User: Which surface does this minibinder cover on its target, a SnoaL-like domain-containing protein from Roseobacter?

Target sequence: MLRKTEIIQRWYEEVWVKGNSDMIDEIYRPAPENESLIPGGLINTTEARELATVFNSLITDQKIRVVHCVEQGEWLSALVEMYGFKAGTDKPVNMRWLTMVRLDGDVIVESYPAVDFLSLFEQLDQLPPDSFELMLSGTVFK

Starting binder: QTFEELAAIIRADEALKEPSYAPYQRYLLKLIAEYEAVEAAGEGGAEEKMAAILRRMQDVYELFLKVKELDDQ

Here is the predicted structure of the unmutated complex.
Amino acid sequence: MLRKTEIIQRWYEEVWVKGNSDMIDEIYRPAPENESLIPGGLINTTEARELATVFNSLITDQKIRVVHCVEQGEWLSALVEMYGFKAGTDKPVNMRWLTMVRLDGDVIVESYPAVDFLSLFEQLDQLPPDSFELMLSGTVFK
Amino acid sequence: QTFEELAAIIRADEALKEPSYAPYQRYLLKLIAEYEAVEAAGEGGAEEKMAAILRRMQDVYELFLKVKELDDQ
């Protein structure tokens, strides 16, 4: 049986770094009634596969590291970092996020990532620079 | 930290010349060139653009140093 941090490191490495979508069903088995990425936070395996595919199309040469984690019972909460490049360019992108997961044995059965997508898409040039500051001052993007 | 100071640091950094870090070097040199072009054109808003480019140079260089530190472990 793997340690909880080893399970989440394997999840990121196989699926989000290597793009090995065949490993999704081995590592991640959420409750089947989940239908949405947001706001419930729990995604199904079809959604996970689609997001990993998009992630790997937008970012290249990525490295993902679990920086810190805390455990309680079946739960693990982790601070995670990613370093990579905007696909097709030399532009560096990086992000840190928090995640909270519940494990049943070696399998993730709940996952609640809190990801700064605003910063990510700003770095990917899909949002204007300083988008967060603009929105705090009242700007509405269409 | 001034543009001139940071540009000199970037140009002199031997680790940036290694193949493993080539994307960082290319991107930083591109930012330097963009800063110099905005300065030379002297159009309205140049000072604000130059400050933004310098901030980006600082952020990317620090990121490179962090990634290199992790690689060296």
């Amino acid at each position: 049986m793997l340690r909880k941090t080893e399970i989440i490191q394997r999840w990121y490495e196989e699926v989000w770094v290597k793009g090995n979508s065949d490993m999704i069903d081995e590592i991640y088995r959420p409750a089947p009634e989940n239908e949405s990425l947001i706001p419930g936070g729990l995604i199904n395996t079809t959604e996970a596969r689609e997001l990993a595919t998009v992630f790997n199309s937008l970012i290249t040469d990525q490295k993902i590291r679990v920086v810190h984690c805390v455990e309680q019972g079946e739960w693990l909460s982790a601070l995670v970092e990613m370093y990579g490049f905007k696909a097709g360019t030399d532009k560096p992108v990086n992000m840190r996020w928090l995640t909270m997961v519940r494990l049943d044995g070696d399998v993730i059965v709940e996952s609640y990532p809190a990801v700064d997508f605003l910063s990510l898409f700003e770095q990917l040039d899909q949002l204007p620079p300083d988008s967060f500051e603009l929105m705090l001052s009242g700007t509405v993007f269409k | 930290q001034t543009f001139e100071e940071l540009a000199a640091i970037i140009r002199a950094d031997e680790a940036l010349k290694e193949p493993s870090y080539a994307p960082y070097q290319r991107y930083l040199l591109k930012l330097i060139a963009e800063y110099e072009a905005v300065e030379a054109a002297g159009e309205g808003g140049a000072e604000e653009k130059m400050a933004a480019i310098l901030r980006r140079m600082q952020d990317v260089y620090e990121l490179f140093l962090k990634v290199k530190e992790l690689d060296d472990q």

Advisor: It covers a patch of strands and adjoining loops. The binder's second helix lies against the target's F85, D90, K91 and P92, while its third meets the target's K63, Y83, P92 and N94. All structures and outcomes here are computed by a structural model, so they are plausible but untested.

User: Every mutation is in the binder, and the first design has Y27F and L63F. Y27 rests on the target's D90, K91 and P92, and L63 on its Y83 and N94. What happens?

Advisor: The design is predicted to bind more weakly. The binder shifts, with F27 on the target's F85 and P92, and F63 on its K63, R65, E81, M82 and Y83. Either the missing hydroxyl or the added bulk could be responsible. The start remains the working design.

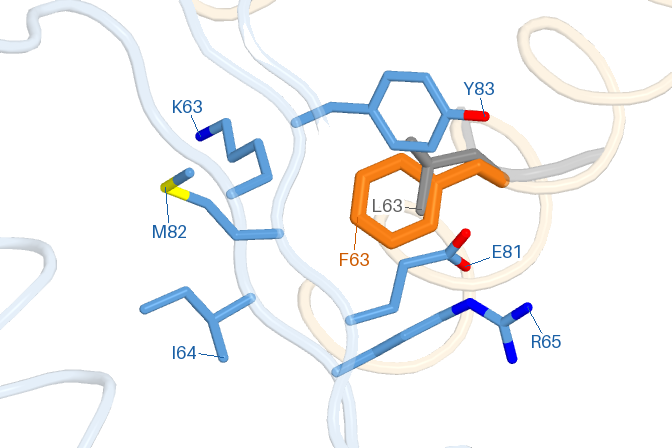
L63F near the target's K63, R65, E81 and Y83, with the old binder laid onto the new pose, the old side chain gray, the new one orange and target residues blue. Only one of the repeated predictions is pictured each time, with dashes for its possible hydrogen bonds; some don't hold up in repeat predictions, and the text doesn't count them.

User: Y24, in the second helix, sits against the target's F85 and P92. How does Y24R fare?

Advisor: Predicted binding is severely impaired, and the model cannot place the binder reliably. A flexible, charged arginine is probably a poor substitute for a ring on this nonpolar patch. Y24 stays.

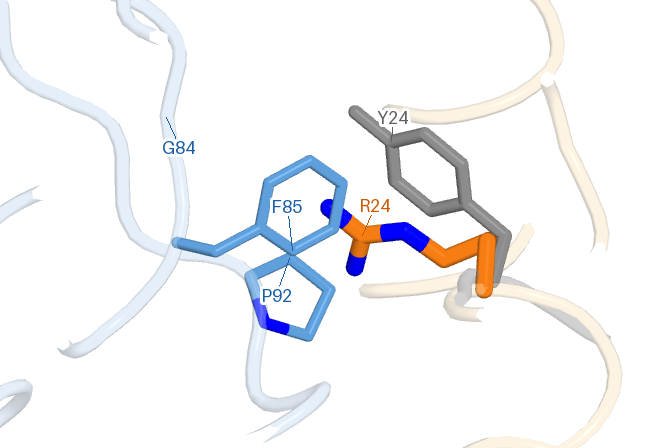
Y24R near the target's G84, F85 and P92, with the variant laid onto the earlier design's pose.

User: What about V60T, in the third helix, where valine only grazes the target's P92?

Advisor: The score is about level. T60 settles against the target's P92, while binder R56 loses its hydrogen bond to that proline's backbone. Threonine's similar shape may explain the tolerance. The working design keeps valine.

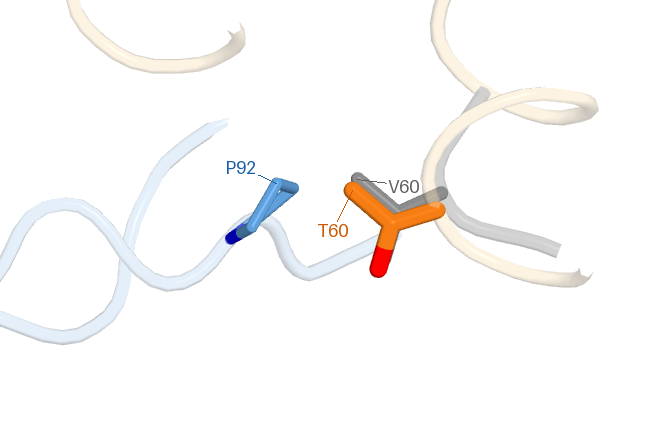
V60T beside the target's P92.

User: Next come L63K and K66F. Both original residues touch the target's Y83, and L63 also reaches its N94.

Advisor: This design is far inferior by the score and has no dependable docking position. Burying a charge where leucine sat could be costly, as could a rigid ring at 66, but the effects cannot be separated. Both are dropped.

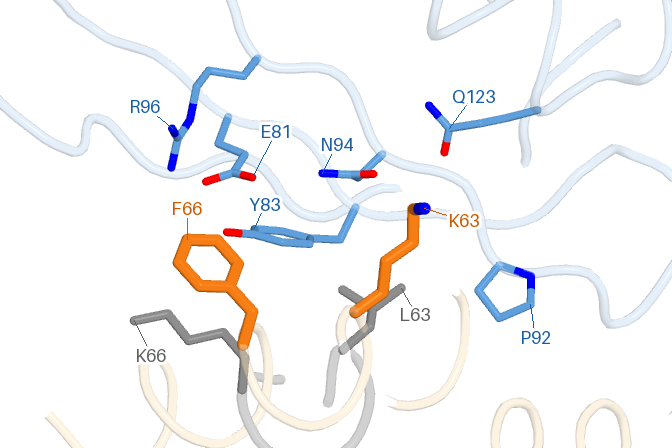
L63K and K66F with target residues including E81, Y83, P92 and N94.

User: And K66S with D71E? Binder K66 leans on the target's Y83, and D71 forms a salt bridge with the target's K63.

Advisor: The modelled interface deteriorates. S66 makes no lasting contact, E71 preserves the salt bridge, and binder R56 loses its backbone hydrogen bond. Serine may be too short to cover the tyrosine, though D71E could also contribute. Neither is kept.

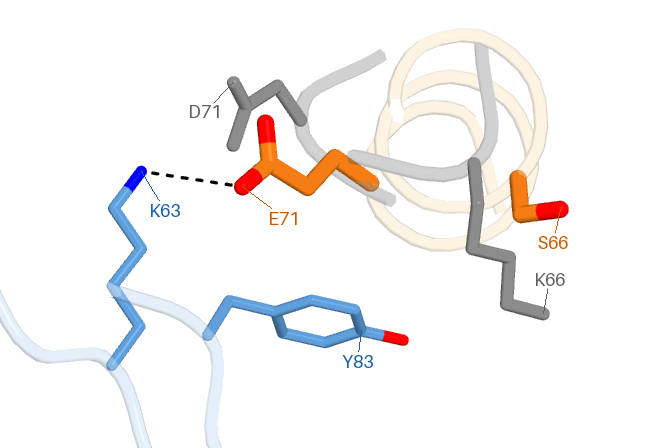
K66S and D71E with the target's K63 and Y83.

User: Q25, in the second helix, has no consistent contact with the target. What does Q25G do?

Advisor: It is predicted to improve binding. Glycine makes no steady contact either, so the contacts leave the gain unexplained. Since glycine usually destabilizes helices, this is no general recipe. Q25G enters the working design.

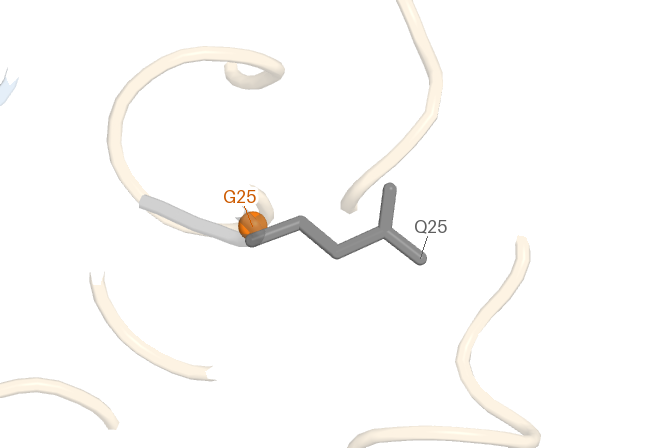
Q25G, with no target residue near enough to be drawn.

User: Nearby, P23 lies on the target's F85 and D90. How about P23K?

Advisor: Binding is predicted to be tighter. K23 keeps those contacts and adds a salt bridge to the target's D61. Lysine probably suits this acidic loop region because its hydrocarbon stem can lie against the surface while its charged tip reaches the aspartate. The working design now has Q25G and P23K.

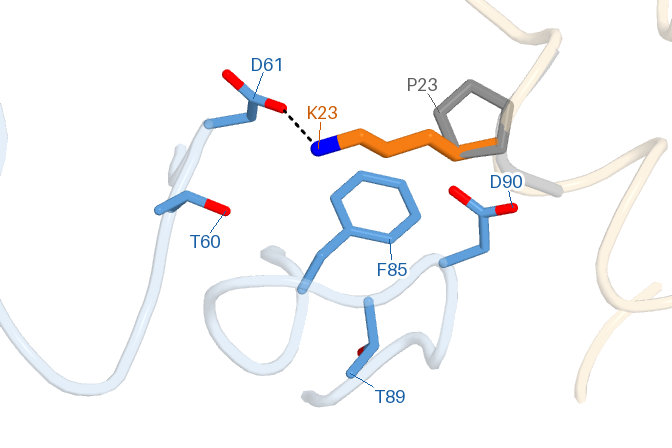
P23K among target residues including D61, F85 and D90.

User: Suppose K23P is combined with L54F. K23 has the contacts just described, while L54, in the third helix, makes no regular target contact.

Advisor: The pair is predicted to impair binding. Proline still touches the target's F85 and D90 but cannot pair with its D61, and F54 stays clear of the interface. Undoing the previous mutation could account for the decline, leaving the effect of L54F unknown. Both are discarded.

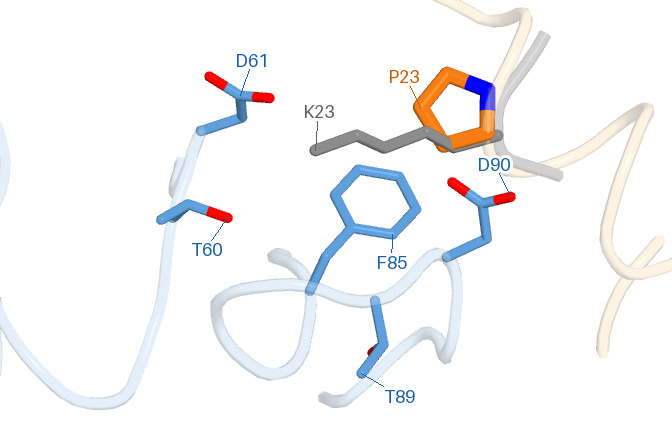
K23P among target residues including D61, F85 and D90.

User: In the working design, L70 near the end of the third helix touches the target's R65 and Y83. What comes of L70W?

Advisor: Predicted binding hardly changes. W70 touches the target's R65 but leaves its Y83, and binder D71 gains a salt bridge to R65. The gains and losses may cancel, and the working design retains leucine.

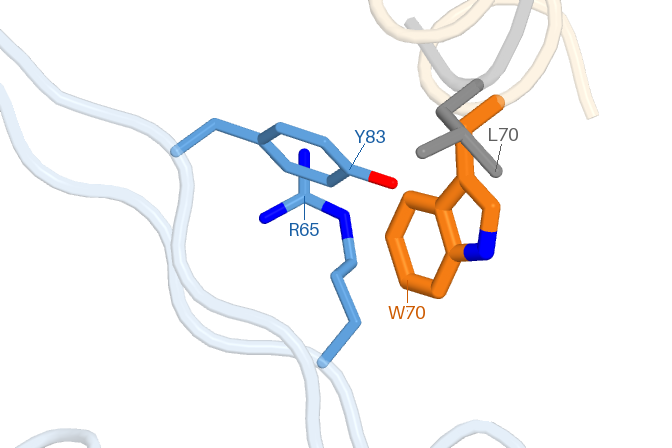
L70W beside the target's R65 and Y83.

User: Binder K66 currently lies along the target's Y83, hydrogen bonds to it and forms a salt bridge with the target's E81. What about K66W?

Advisor: It is inferior by the score. Tryptophan rests on both target residues but makes neither polar interaction. This spot seems to prefer a long, flexible, positive side chain, which also fits the designs containing serine or phenylalanine here. K66 stays.

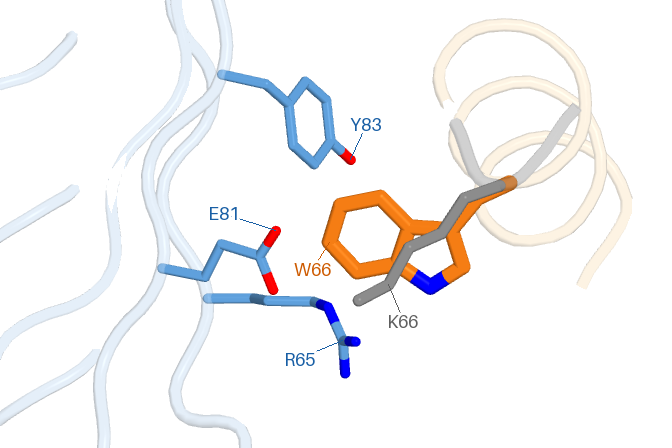
K66W near the target's R65, E81 and Y83.

User: Now take L63M with L70W. L63 contacts the target's Y83 and N94, and L70 its R65 and Y83.

Advisor: The modelled interface improves. M63 keeps leucine's partners, while W70 spreads over the target's K63, I64, R65, E81 and Y83. Binder K66 gives up its salt bridge and hydrogen bond, so those are evidently not indispensable.

Because L70W alone was neutral, methionine appears to matter, either by itself or in partnership. Its flexible, unbranched chain may let the large ring settle against the strands, but no design isolates L63M. Both join the working design.

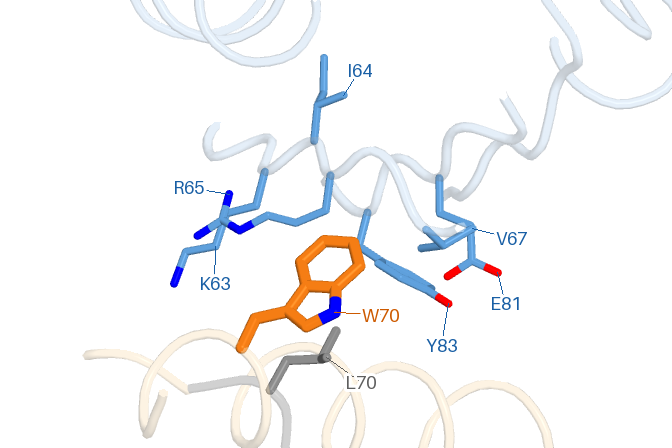
L70W with target residues including K63, I64, R65, E81 and Y83.

User: Back at Y24, which covers the target's F85 and P92, what does Y24V give?

Advisor: The design is predicted to bind much more weakly. Valine reaches the target's F85 but not its P92. Binder K66 also loses contact with the target's Y83, and binder V67 with the target's K63. Taken with Y24R, this suggests that the position needs a broad aromatic face, which neither length nor hydrophobicity alone replaces. Tyrosine is retained.

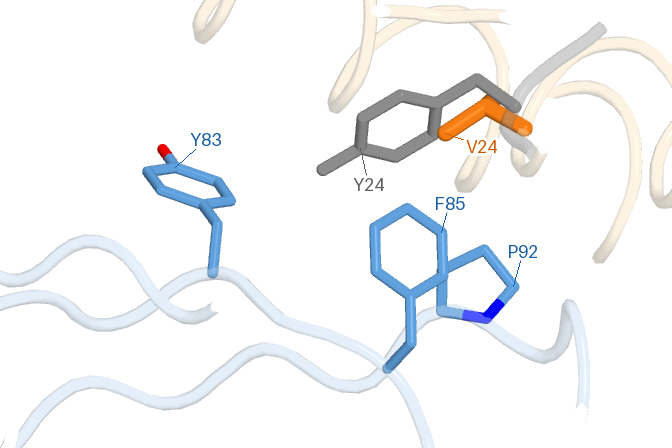
Y24V near the target's Y83, F85 and P92.

User: Binder V67, in the third helix, nestles against the target's K63 and Y83. And V67Q?

Advisor: Weaker binding is predicted. Glutamine only brushes those residues, and binder W70 loses touch with the target's E81. A compact nonpolar group probably fits better between the lysine stem and the tyrosine ring. V67 stays.

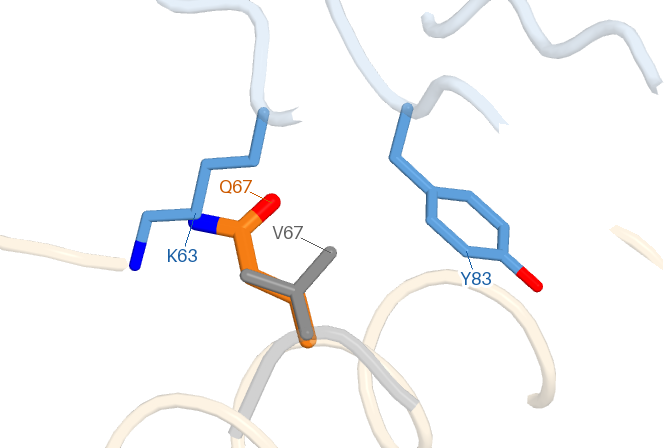
V67Q beside the target's K63 and Y83.

User: How does K23L compare, given that K23 pairs with the target's D61 and lies on its F85 and D90?

Advisor: By the score, it is inferior. Leucine keeps the packing but loses the salt bridge. Binder K30 gains a salt bridge to the target's D90, while binder R26 stops packing against that residue. As with proline, the missing charge is the likely cost, so K23 remains.

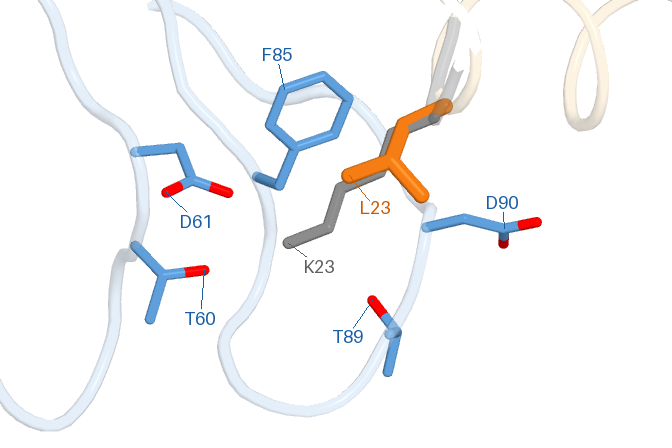
K23L among target residues including D61, F85 and D90.

User: Consider Y27H with M63V. Y27 spans the target's D90, K91 and P92, and M63 meets its Y83 and N94.

Advisor: Together they are predicted to impair binding. The binder moves, putting H27 on the target's F85 and D90, and V63 on its Y83 and P92. Binder K23 loses its salt bridge, and binder E34 comes near the target's like-charged D90. The smaller side chains may hold the helices in place less well, though neither can be singled out. Both are left behind.

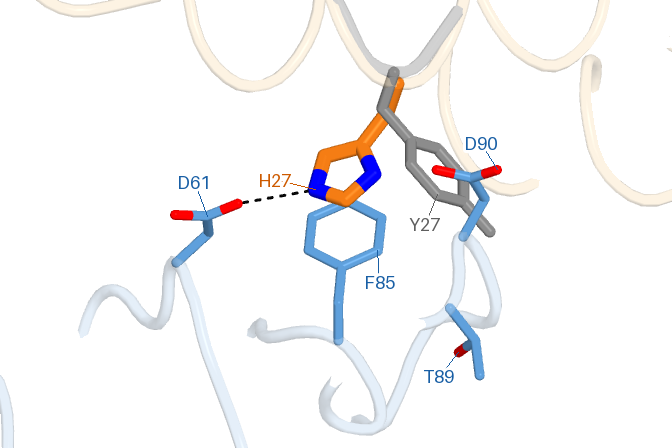
Y27H near the target's D61, F85, T89 and D90, with the old binder laid onto the new pose.

User: R56, in the third helix, hydrogen bonds to the backbone of the target's P92. What follows from R56L?

Advisor: The modelled interface is about as good as before. Leucine has no persistent target contact, which suggests that the hydrogen bond contributes little overall. With nothing gained, the working design keeps R56.

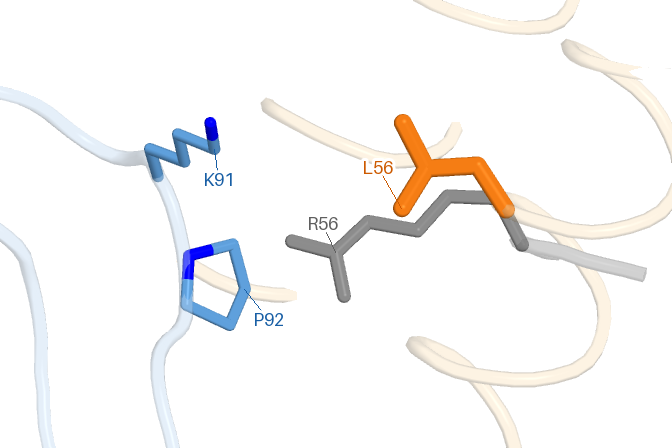
R56L near the target's K91 and P92.

User: And R56F, replacing that same hydrogen-bonding arginine with a ring?

Advisor: Predicted binding is essentially unchanged. F56 leans on the target's K91, and binder R26 no longer packs against the target's D90. Position 56 appears to tolerate quite different side chains. Arginine again stays.

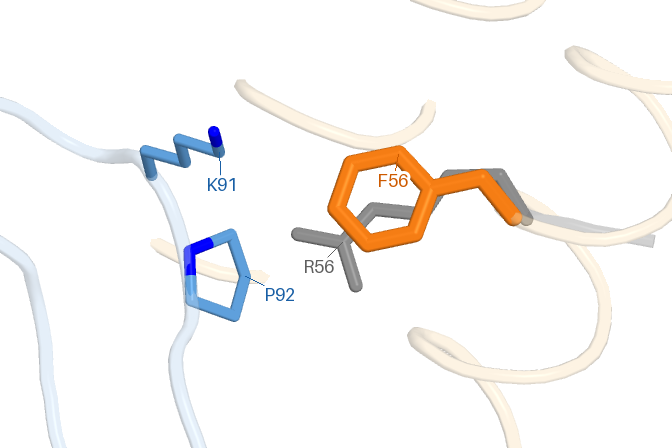
R56F near the target's K91 and P92.

User: What about R26K with D71N? R26 lies against the target's D90 and forms a salt bridge with it, while D71 pairs with the target's K63.

Advisor: The modelled interface deteriorates. K26 keeps the salt bridge but not the packing, and binder Y27 also loses contact with the target's D90. Uncharged N71 merely skims the target's K63. Losses at either end of the interface could explain the result, and neither mutation is adopted.

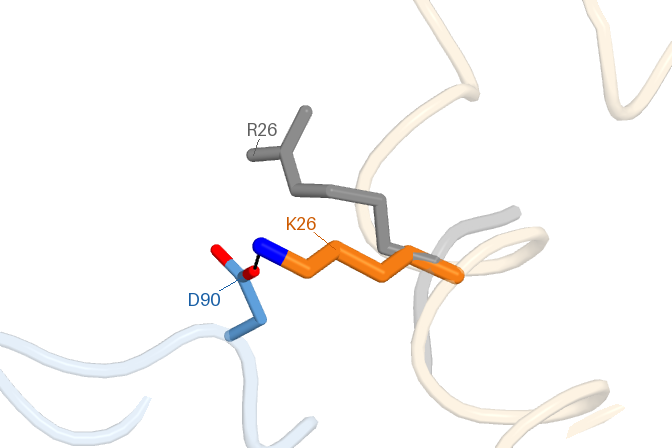
R26K beside the target's D90.

User: Which design comes out best overall?

Advisor: The one carrying P23K, Q25G, L63M and L70W. It is predicted to bind far more tightly than the start, and its modelled interface is a confident one.

Final binder: QTFEELAAIIRADEALKEPSYAKYGRYLLKLIAEYEAVEAAGEGGAEEKMAAILRRMQDVYEMFLKVKEWDDQ

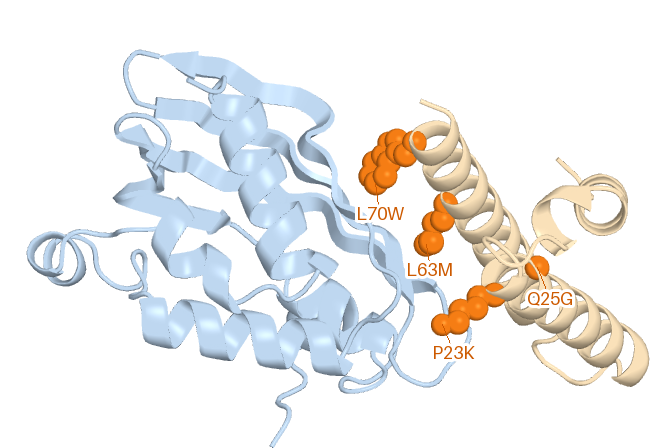
The whole final complex, with the target pale blue, the binder pale orange and the side chains that differ from the start as orange spheres.

User: So what does this target want from a binder?

Advisor: On the binder's second helix, the predictions favor tyrosine at 24, covering the target's F85 and P92, and lysine at 23, reaching its D61. They also favor glycine at 25, for reasons the contacts do not reveal. R26 and Y27 hold the target's loop around D90, although they were only changed alongside other residues.

On the third helix, they favor a largely nonpolar surface around the target's Y83: methionine at 63 together with tryptophan at 70, compact valine at 67, and the long stem of lysine at 66. Aspartate at 71 complements the target's K63, with support only from paired mutations. Position 56 is permissive, and 60 accepts valine or threonine.

The predictions argue most strongly against arginine or valine at 24, and against combining lysine at 63 with phenylalanine at 66. They also disfavor removing the positive charge at 23, placing tryptophan at 66 and putting glutamine at 67.